Designing a nanobody against a DUF1311 domain-containing protein

Our target was a protein containing DUF1311, a domain of unknown function. Its sequence was: MPSRLPRIFALTTLAALVCFAPSARAGDDCGDITADLRGLTLKYQRIMAEIGDARRQLAYLPKGQEAVLRAVGRFASLSSSARGERERILQLYRDAVTQECWQFEQANLDHTSDAFARATAGEEETLVGTRRVISGLATVVK

The starting binder was a 114-residue nanobody: QVQLVESGGGLVQAGGSLRLSCAASGSVSSVNVMGWYRQAPGKQRELVAAIIPGILTYYADSVKGRFTLSRDNAKNTVYLQMNSLKPEDTAVYYCNVIAGGSYWGQGTQVTVSS

Computed backbone of the complex, before any changes:
């Protein structure tokens, strides 16, 4: 691919033409993608922090079927939300790549992608490990 | 200030394989977005594959399942393994790195004969 800046401008013009038809309300797709990534990454981080809090609270869980069932329900809801947000974020990163957004939003995309990559480190192990602990509690409730 | 050197192109029969390399030097690190584009004669360039470190690897639909992008962080080198090559894969392939700016290699020719 040529390294000339005019071709980056031409590709932006083609994307802008696609965006101008009924989607002109969005304006700059890369700016919107980046803003959405930032907001969703914060939401994902909050959900993962809540999962951590839920796991820490297991040490103080009151004995009884109701308390265990509430813990199981909370974890199921939080883990479903975390997986849902991760998939939405991954789709936005695919969109950012296909629209070449790093050419225009490099600093913001580098920042938010680094934050997301750190937040997902160990996600599967954390979710599976917490699920196993909660399932074990459910089997011993009387 | 990043320099990119592509290699590994050539002539191959349909169904064959090639492995492209892109060695990056200068102000580049393992966190930078890297990828491959291609441009066939008389056509617009197109994105082939890109890696967002720690997040995902993207592939164009036309190459998905046949091409694999990988990175050797110790060498700051990305590889594009191209299997089951088709004549429509014939193009000049360009490496791209986003590292405080957009940097491009000189291109390496891939020609797939019937």
């Amino acid at each position: 691919m040529p390294s000339r800046l005019p071709r980056i401008f031409a590709l932006t013009t083609l994307a802008a033409l696609v965006c101008f038809a009924p989607s002109a309300r969005a304006g700059d797709d890369c700016g919107d993608i980046t803003a959405d990534l930032r907001g969703l990454t914060l939401k994902y981080q909050r959900i993962m922090a809540e999962i951590g809090d839920a796991r820490r609270q297991l040490a103080y869980l009151p004995k009884g079927q109701e308390a265990v069932l509430r813990a199981v329900g909370r974890f199921a809801s939080l883990s479903s939300s975390a997986r849902g947000e991760r998939e939405r974020i991954l789709q936005l990163y695919r969109d950012a790549v296909t629209q070449e957004c790093w050419q225009f939003e490099q600093a913001n995309l580098d920042h938010t992608s680094d934050a997301f990559a750190r937040a997902t480190a160990g996600e599967e192990e954390t979710l599976v490990g917490t699920r196993r602990v909660i399932s074990g509690l459910a089997t011993v409730v009387k | 200030q990043v320099q990119l050197v592509e290699s590994g192109g050539g002539l191959v029969q349909a169904g064959g394989s090639l492995r492209l390399s892109c060695a990056a030097s200068g102000s580049v690190s393992s966190v930078n977005v890297m990828g491959w584009y291609r441009q066939a004669p008389g056509k617009q360039r197109e994105l082939v594959a890109a890696i967002i470190p720690g997040i995902l690897t993207y592939y164009a639909d036309s190459v998905k399942g046949r091409f694999t992008l990988s990175r050797d962080n110790a060498k700051n080198t990305v590889y594009l393994q191209m299997n089951s090559l088709k004549p429509e894969d014939t193009a000049v392939y360009y490496c791209n790195v986003i590292a405080g700016g957009s940097y491009w290699g000189q291109g390496t020719q891939v020609t797939v004969s019937s």

The site was a mostly helical stretch of the target from Leu90 to Thr120, with hydrophobic residues such as Tyr93, Val97 and Trp102 alongside polar ones such as Gln103, Gln106 and Asp114. Numbering ran sequentially along each chain, not by an antibody scheme. Every structure and binding outcome here was predicted by computer, and none was measured. Each design was built from, and compared with, the best so far, which I'll call the reference.

With Ser102Leu in the binder's CDR3, the complex was predicted to be about as stable as before. Serine had hydrogen-bonded to the target's Gln103, and leucine packed against it instead, while the binder's Tyr37 gained a hydrogen bond to the target's Glu100. These exchanges may have balanced out, and we kept the serine.

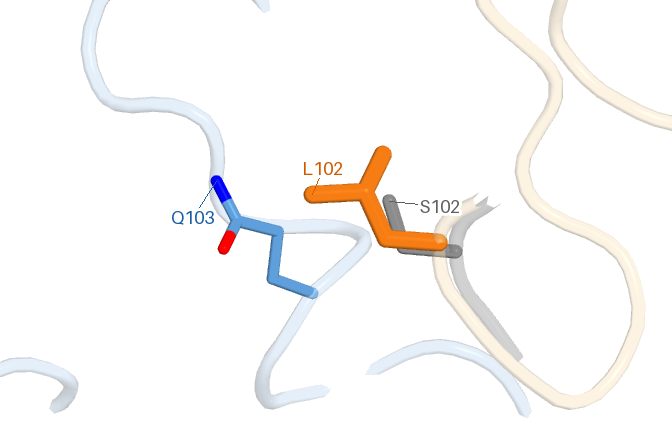
Ser102Leu beside the target's Gln103, with the old side chain in gray, the new one in orange and target residues in blue. The close-ups each come from a single predicted structure, whose polar contacts are dashed; the text goes by what most predictions agree on, which may be fewer bonds.

Predicted affinity after Ile55Arg, in CDR2, turned out lower. Isoleucine had packed against the target's Tyr93, Ser113 and Phe116, whereas arginine found no lasting contact, and the binder docked differently. A long, charged side chain probably suited this largely aromatic patch poorly.

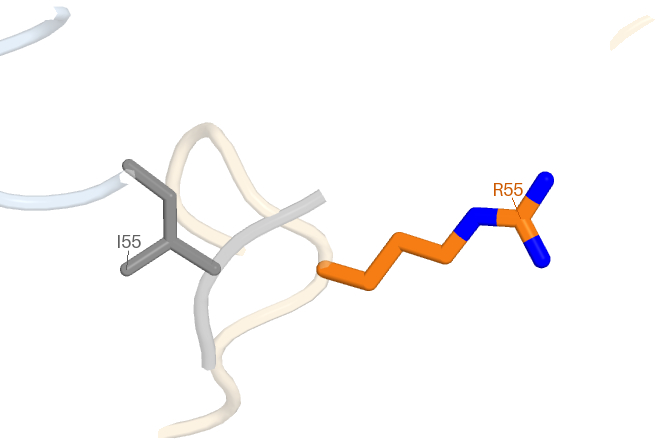
Ile55Arg, with the old binder laid onto the new pose and no target residue close enough to draw.

For Ile55Val, the affinity prediction went up. Valine kept the same three partners, so the contacts alone didn't explain the gain. Perhaps it preserved the hydrophobic fit with a little less crowding. This design became the reference.

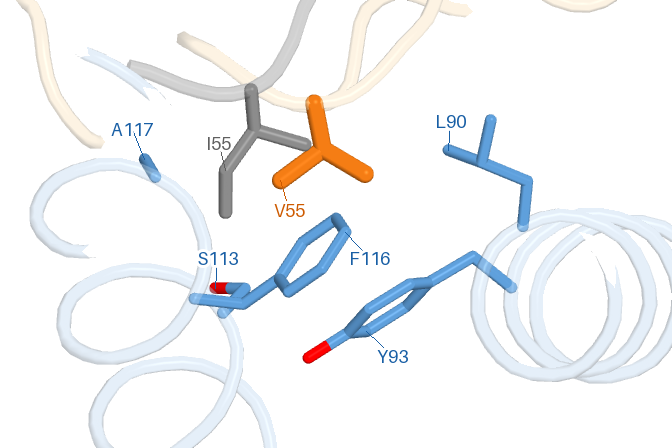
Ile55Val among the target's Leu90, Tyr93, Ser113, Phe116 and Ala117.

Gly100Val, in CDR3, was predicted to bind far more weakly than the reference. The glycine backbone had hydrogen-bonded to the target's Gln106, and with valine the binder could not be placed reliably. Glycine fits tight spaces and allows backbone angles that valine resists, and the loop may have needed either property.

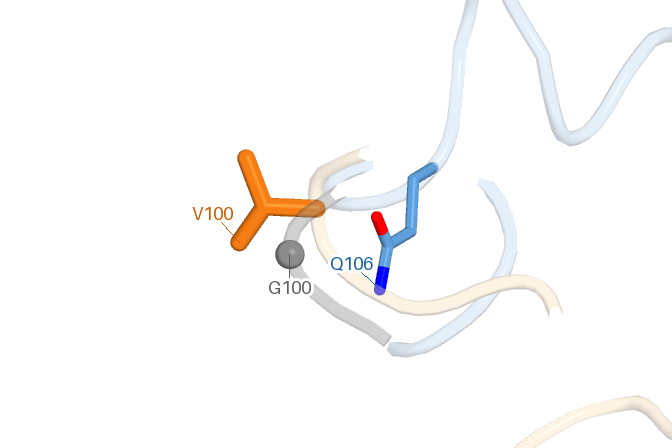
Gly100Val near the target's Gln106, with the variant laid onto the earlier design's pose.

Val31Lys/Asn32Gly, in CDR1, seemed to enhance predicted affinity. Valine had made no regular contact, while lysine just reached the target's Asp114. Next door, glycine gave up asparagine's faint contact with the target's Gln106. Charge attraction or a more flexible loop could have helped, but neither mutation was tested alone. Both went into the reference.

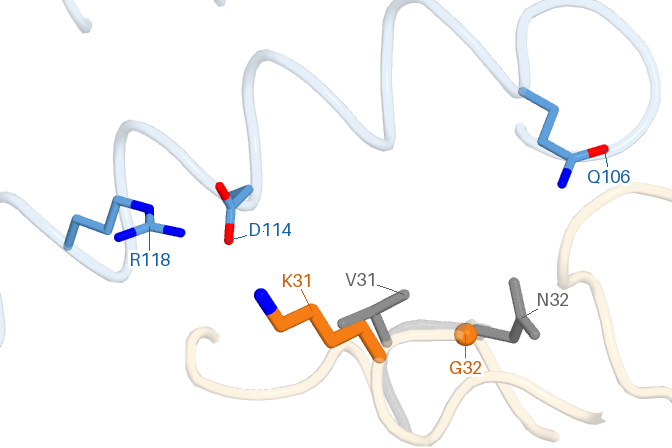
Val31Lys/Asn32Gly with the target's Gln106, Asp114 and Arg118.

As for Ile98Tyr, in CDR3, modelled binding improved. Isoleucine had rested on the target's Trp102 and Gln106, and tyrosine lay against Trp102 and Gln103. The binder's Leu47 also picked up the target's Thr98, while the binder's Asn96 lost a hydrogen bond to Gln103. A broad aromatic ring plausibly made a better partner for tryptophan. We carried it forward, and in this new reference Lys31 formed a salt bridge with Asp114.

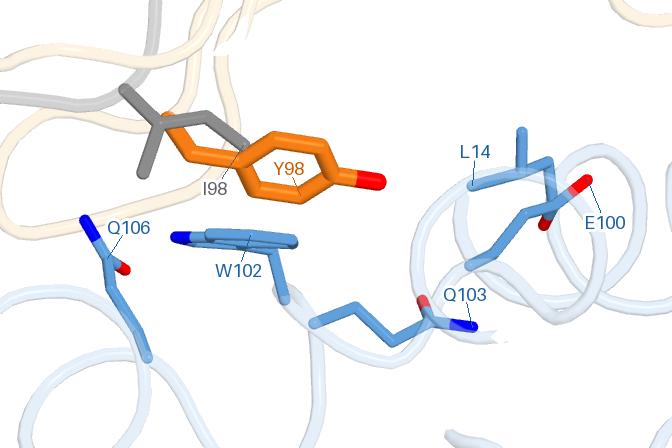
Ile98Tyr with the target's Leu14, Glu100, Trp102, Gln103 and Gln106.

Once the binder acquired Lys31Ile/Tyr98Ile, the complex was expected to be less stable. Ile31 lost the salt bridge and had no steady partner. Ile98 returned to the target's Trp102 and Gln106, and the accompanying changes at the binder's Leu47 and Asn96 were reversed. Undoing the tyrosine probably contributed, though the two effects couldn't be separated.

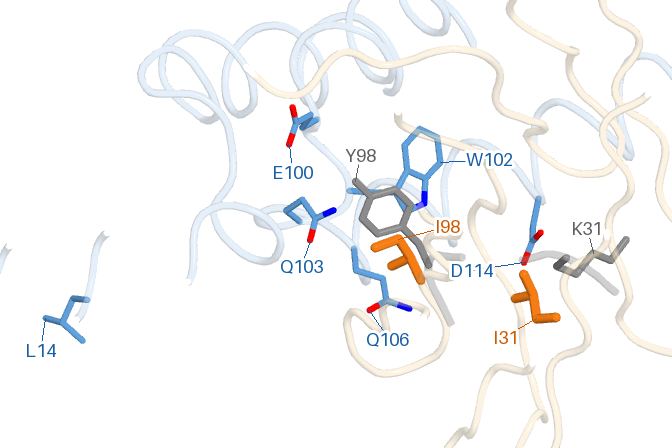
Lys31Ile/Tyr98Ile with the target's Leu14, Glu100, Trp102, Gln103, Gln106 and Asp114.

After Ile52Val/Thr57Ile, in CDR2, computed affinity was essentially unchanged. Ile52 had spanned the target's Tyr93, Val97 and Trp102, while the shorter valine reached only Trp102. Position 57 made no consistent contact with either side chain, and the binder's Leu47 let go of the target's Thr98. The lost packing apparently cost little, and the reference stood.

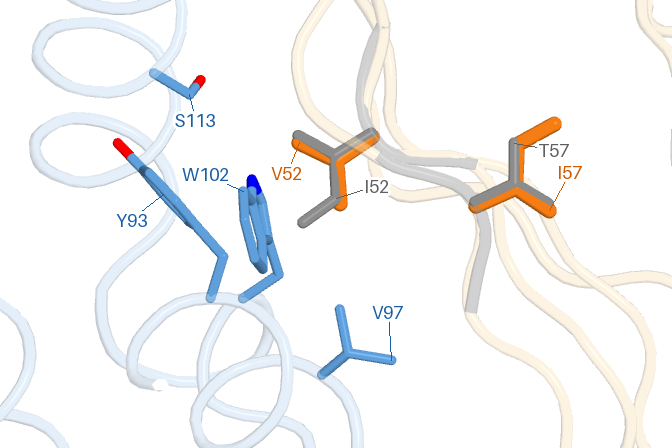
Ile52Val/Thr57Ile with the target's Tyr93, Val97, Trp102 and Ser113.

For Ile52Tyr, the affinity prediction fell sharply. Where isoleucine had nestled among those three hydrophobic target residues, tyrosine left the binder without a trustworthy binding position. The likeliest reading was that the space could not take a large, rigid ring.

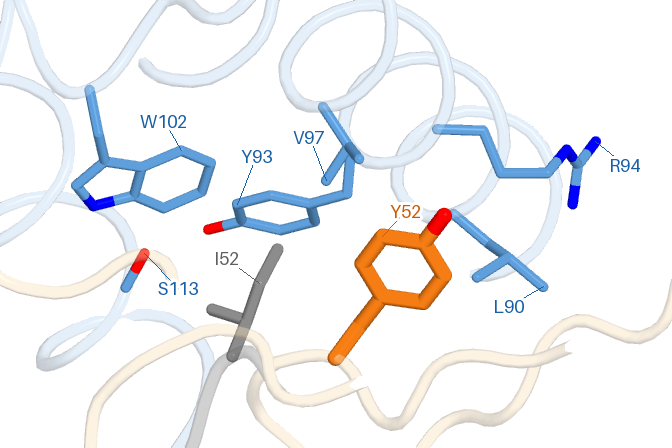
Ile52Tyr with the target's Leu90, Tyr93, Arg94, Val97, Trp102 and Ser113.

Ile52Val alone was predicted to be roughly equivalent to the reference. Valine again held only the target's Trp102, and the binder's Leu47 and Tyr58 lost touch with the target's Thr98 and Arg94, respectively. So position 52 seemed to tolerate a smaller side chain, and Thr57Ile had probably done little earlier. We retained isoleucine.

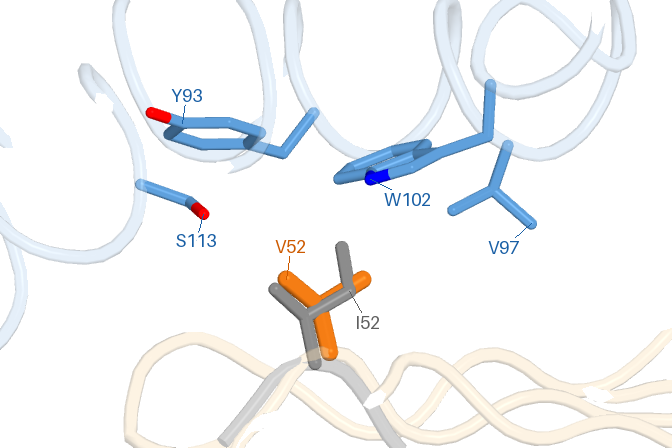
Ile52Val with the target's Tyr93, Val97, Trp102 and Ser113.

Lys31Asn/Tyr58Leu appeared to diminish predicted affinity. In place of the salt bridge, asparagine only grazed the target's Asp110 and Asp114. In CDR2, Tyr58 had covered the target's Arg94, Val97 and Thr98, but leucine missed Thr98, as did the binder's Leu47. The lost charge, the smaller packing surface or both could have been responsible, and neither mutation was kept.

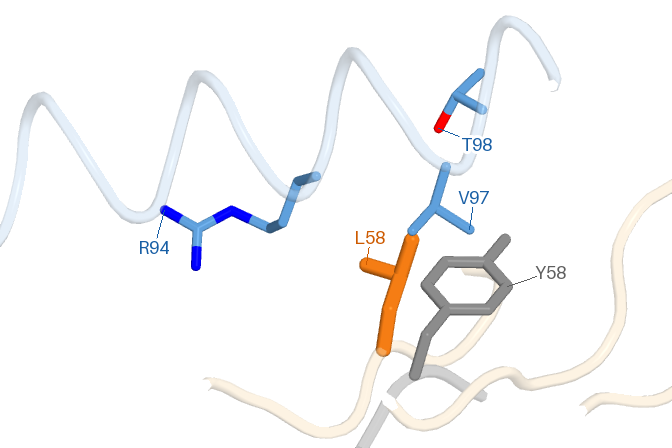
The Tyr58Leu mutation with the target's Arg94, Val97 and Thr98.

When it came to Leu56Phe/Tyr98Asn, modelled binding suffered badly. Leu56, in CDR2, had packed on the target's Leu90 and Tyr93, whereas phenylalanine lay on Tyr93, Arg94 and Val97. Asn98 kept Trp102 but traded packing on Gln103 for a backbone hydrogen bond to Gln106. The binder shifted, with its Lys31 packing against Asp114 and its Leu47 leaving Thr98. Extra bulk at 56 and the missing ring at 98 were both plausible causes.

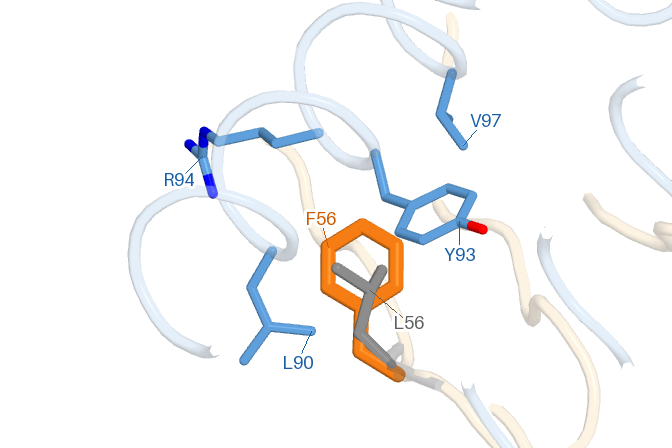
The Leu56Phe mutation with the target's Leu90, Tyr93, Arg94 and Val97.

Given Lys31His, the complex was expected to stay about as stable. Histidine merely brushed the target's Asp114, the binder moved somewhat, and its Leu47 again lost the target's Thr98. This suggested that the salt bridge was dispensable, and cautioned against blaming the earlier paired losses on position 31 alone. Lysine stayed.

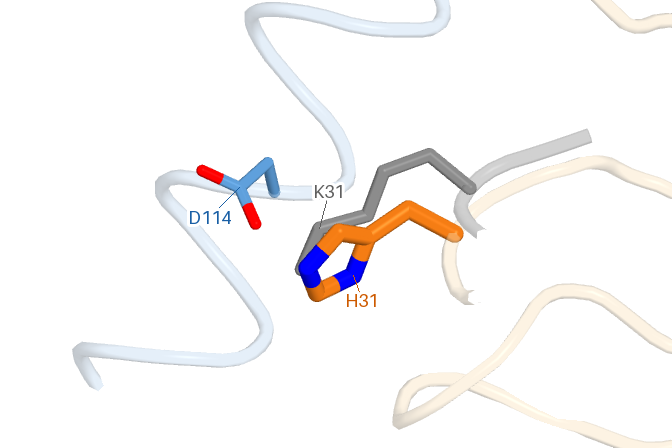
Lys31His beside the target's Asp114.

Predicted affinity following Ser102Pro came out much the same. In this reference the binder's Ser102 no longer had a steady target contact, and proline made none either. The position apparently accepted even a stiffer backbone, but we left it as serine.

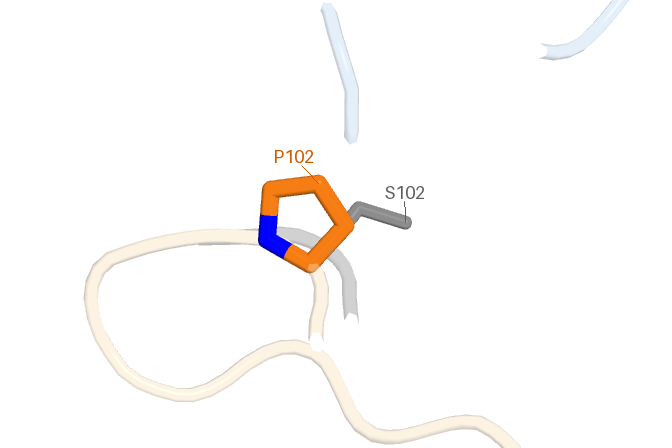
Ser102Pro, with no target residue near enough to draw.

For Gly54Val, in CDR2, the affinity prediction went down. Glycine had skimmed the target's Ala117 and Thr120. Valine packed on Ala117, and the binder's Leu56 gained the target's Arg94, but the salt bridge from Lys31 to Asp114 disappeared. Despite the added packing, a branched side chain may have strained the loop or nudged the binder out of place.

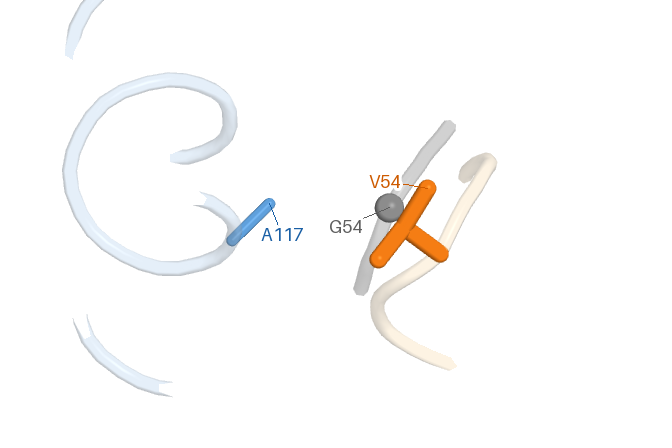
Gly54Val beside the target's Ala117.

The best design overall therefore carried Val31Lys/Asn32Gly/Ile55Val/Ile98Tyr. It was predicted to bind far better than the starting nanobody, with a confidently modelled interface. Its sequence was: QVQLVESGGGLVQAGGSLRLSCAASGSVSSKGVMGWYRQAPGKQRELVAAIIPGVLTYYADSVKGRFTLSRDNAKNTVYLQMNSLKPEDTAVYYCNVYAGGSYWGQGTQVTVSS

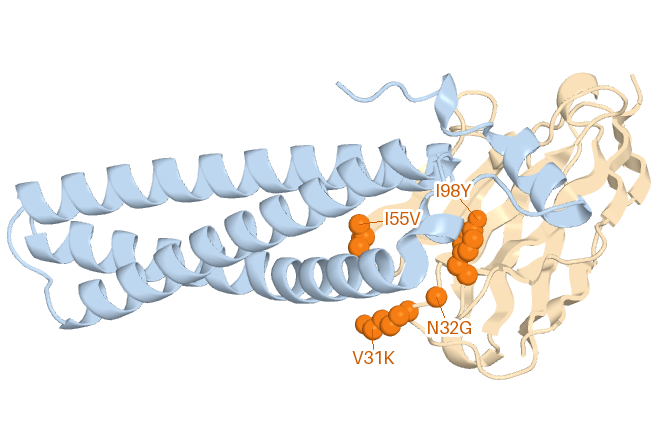
The whole final complex, with the target in pale blue, the binder in pale orange and the side chains that differ from the start as orange spheres.

So what did this target want? The predictions favored compact hydrophobic side chains in CDR2: isoleucine or valine at 52 against the target's Trp102, and valine at 55 against its Tyr93, Ser113 and Phe116. They also favored tyrosine at 98, on the target's Trp102 and Gln103. The binder's Leu56 and Tyr58 covered the helix from Leu90 to Thr98 and seemed worth keeping, although each was changed only as part of a pair. Its Val33, Tyr37, Leu47 and Gly101 also made contacts but were never varied.

Near the target's Asp114, lysine or histidine at binder position 31 served about equally, with glycine at 32, and positions 57 and 102 looked permissive. The predictions argued against arginine at 55, a bulky ring at 52, and valine in place of the glycines at 54 and 100, where the binder seemed to need closeness or backbone freedom more than extra packing.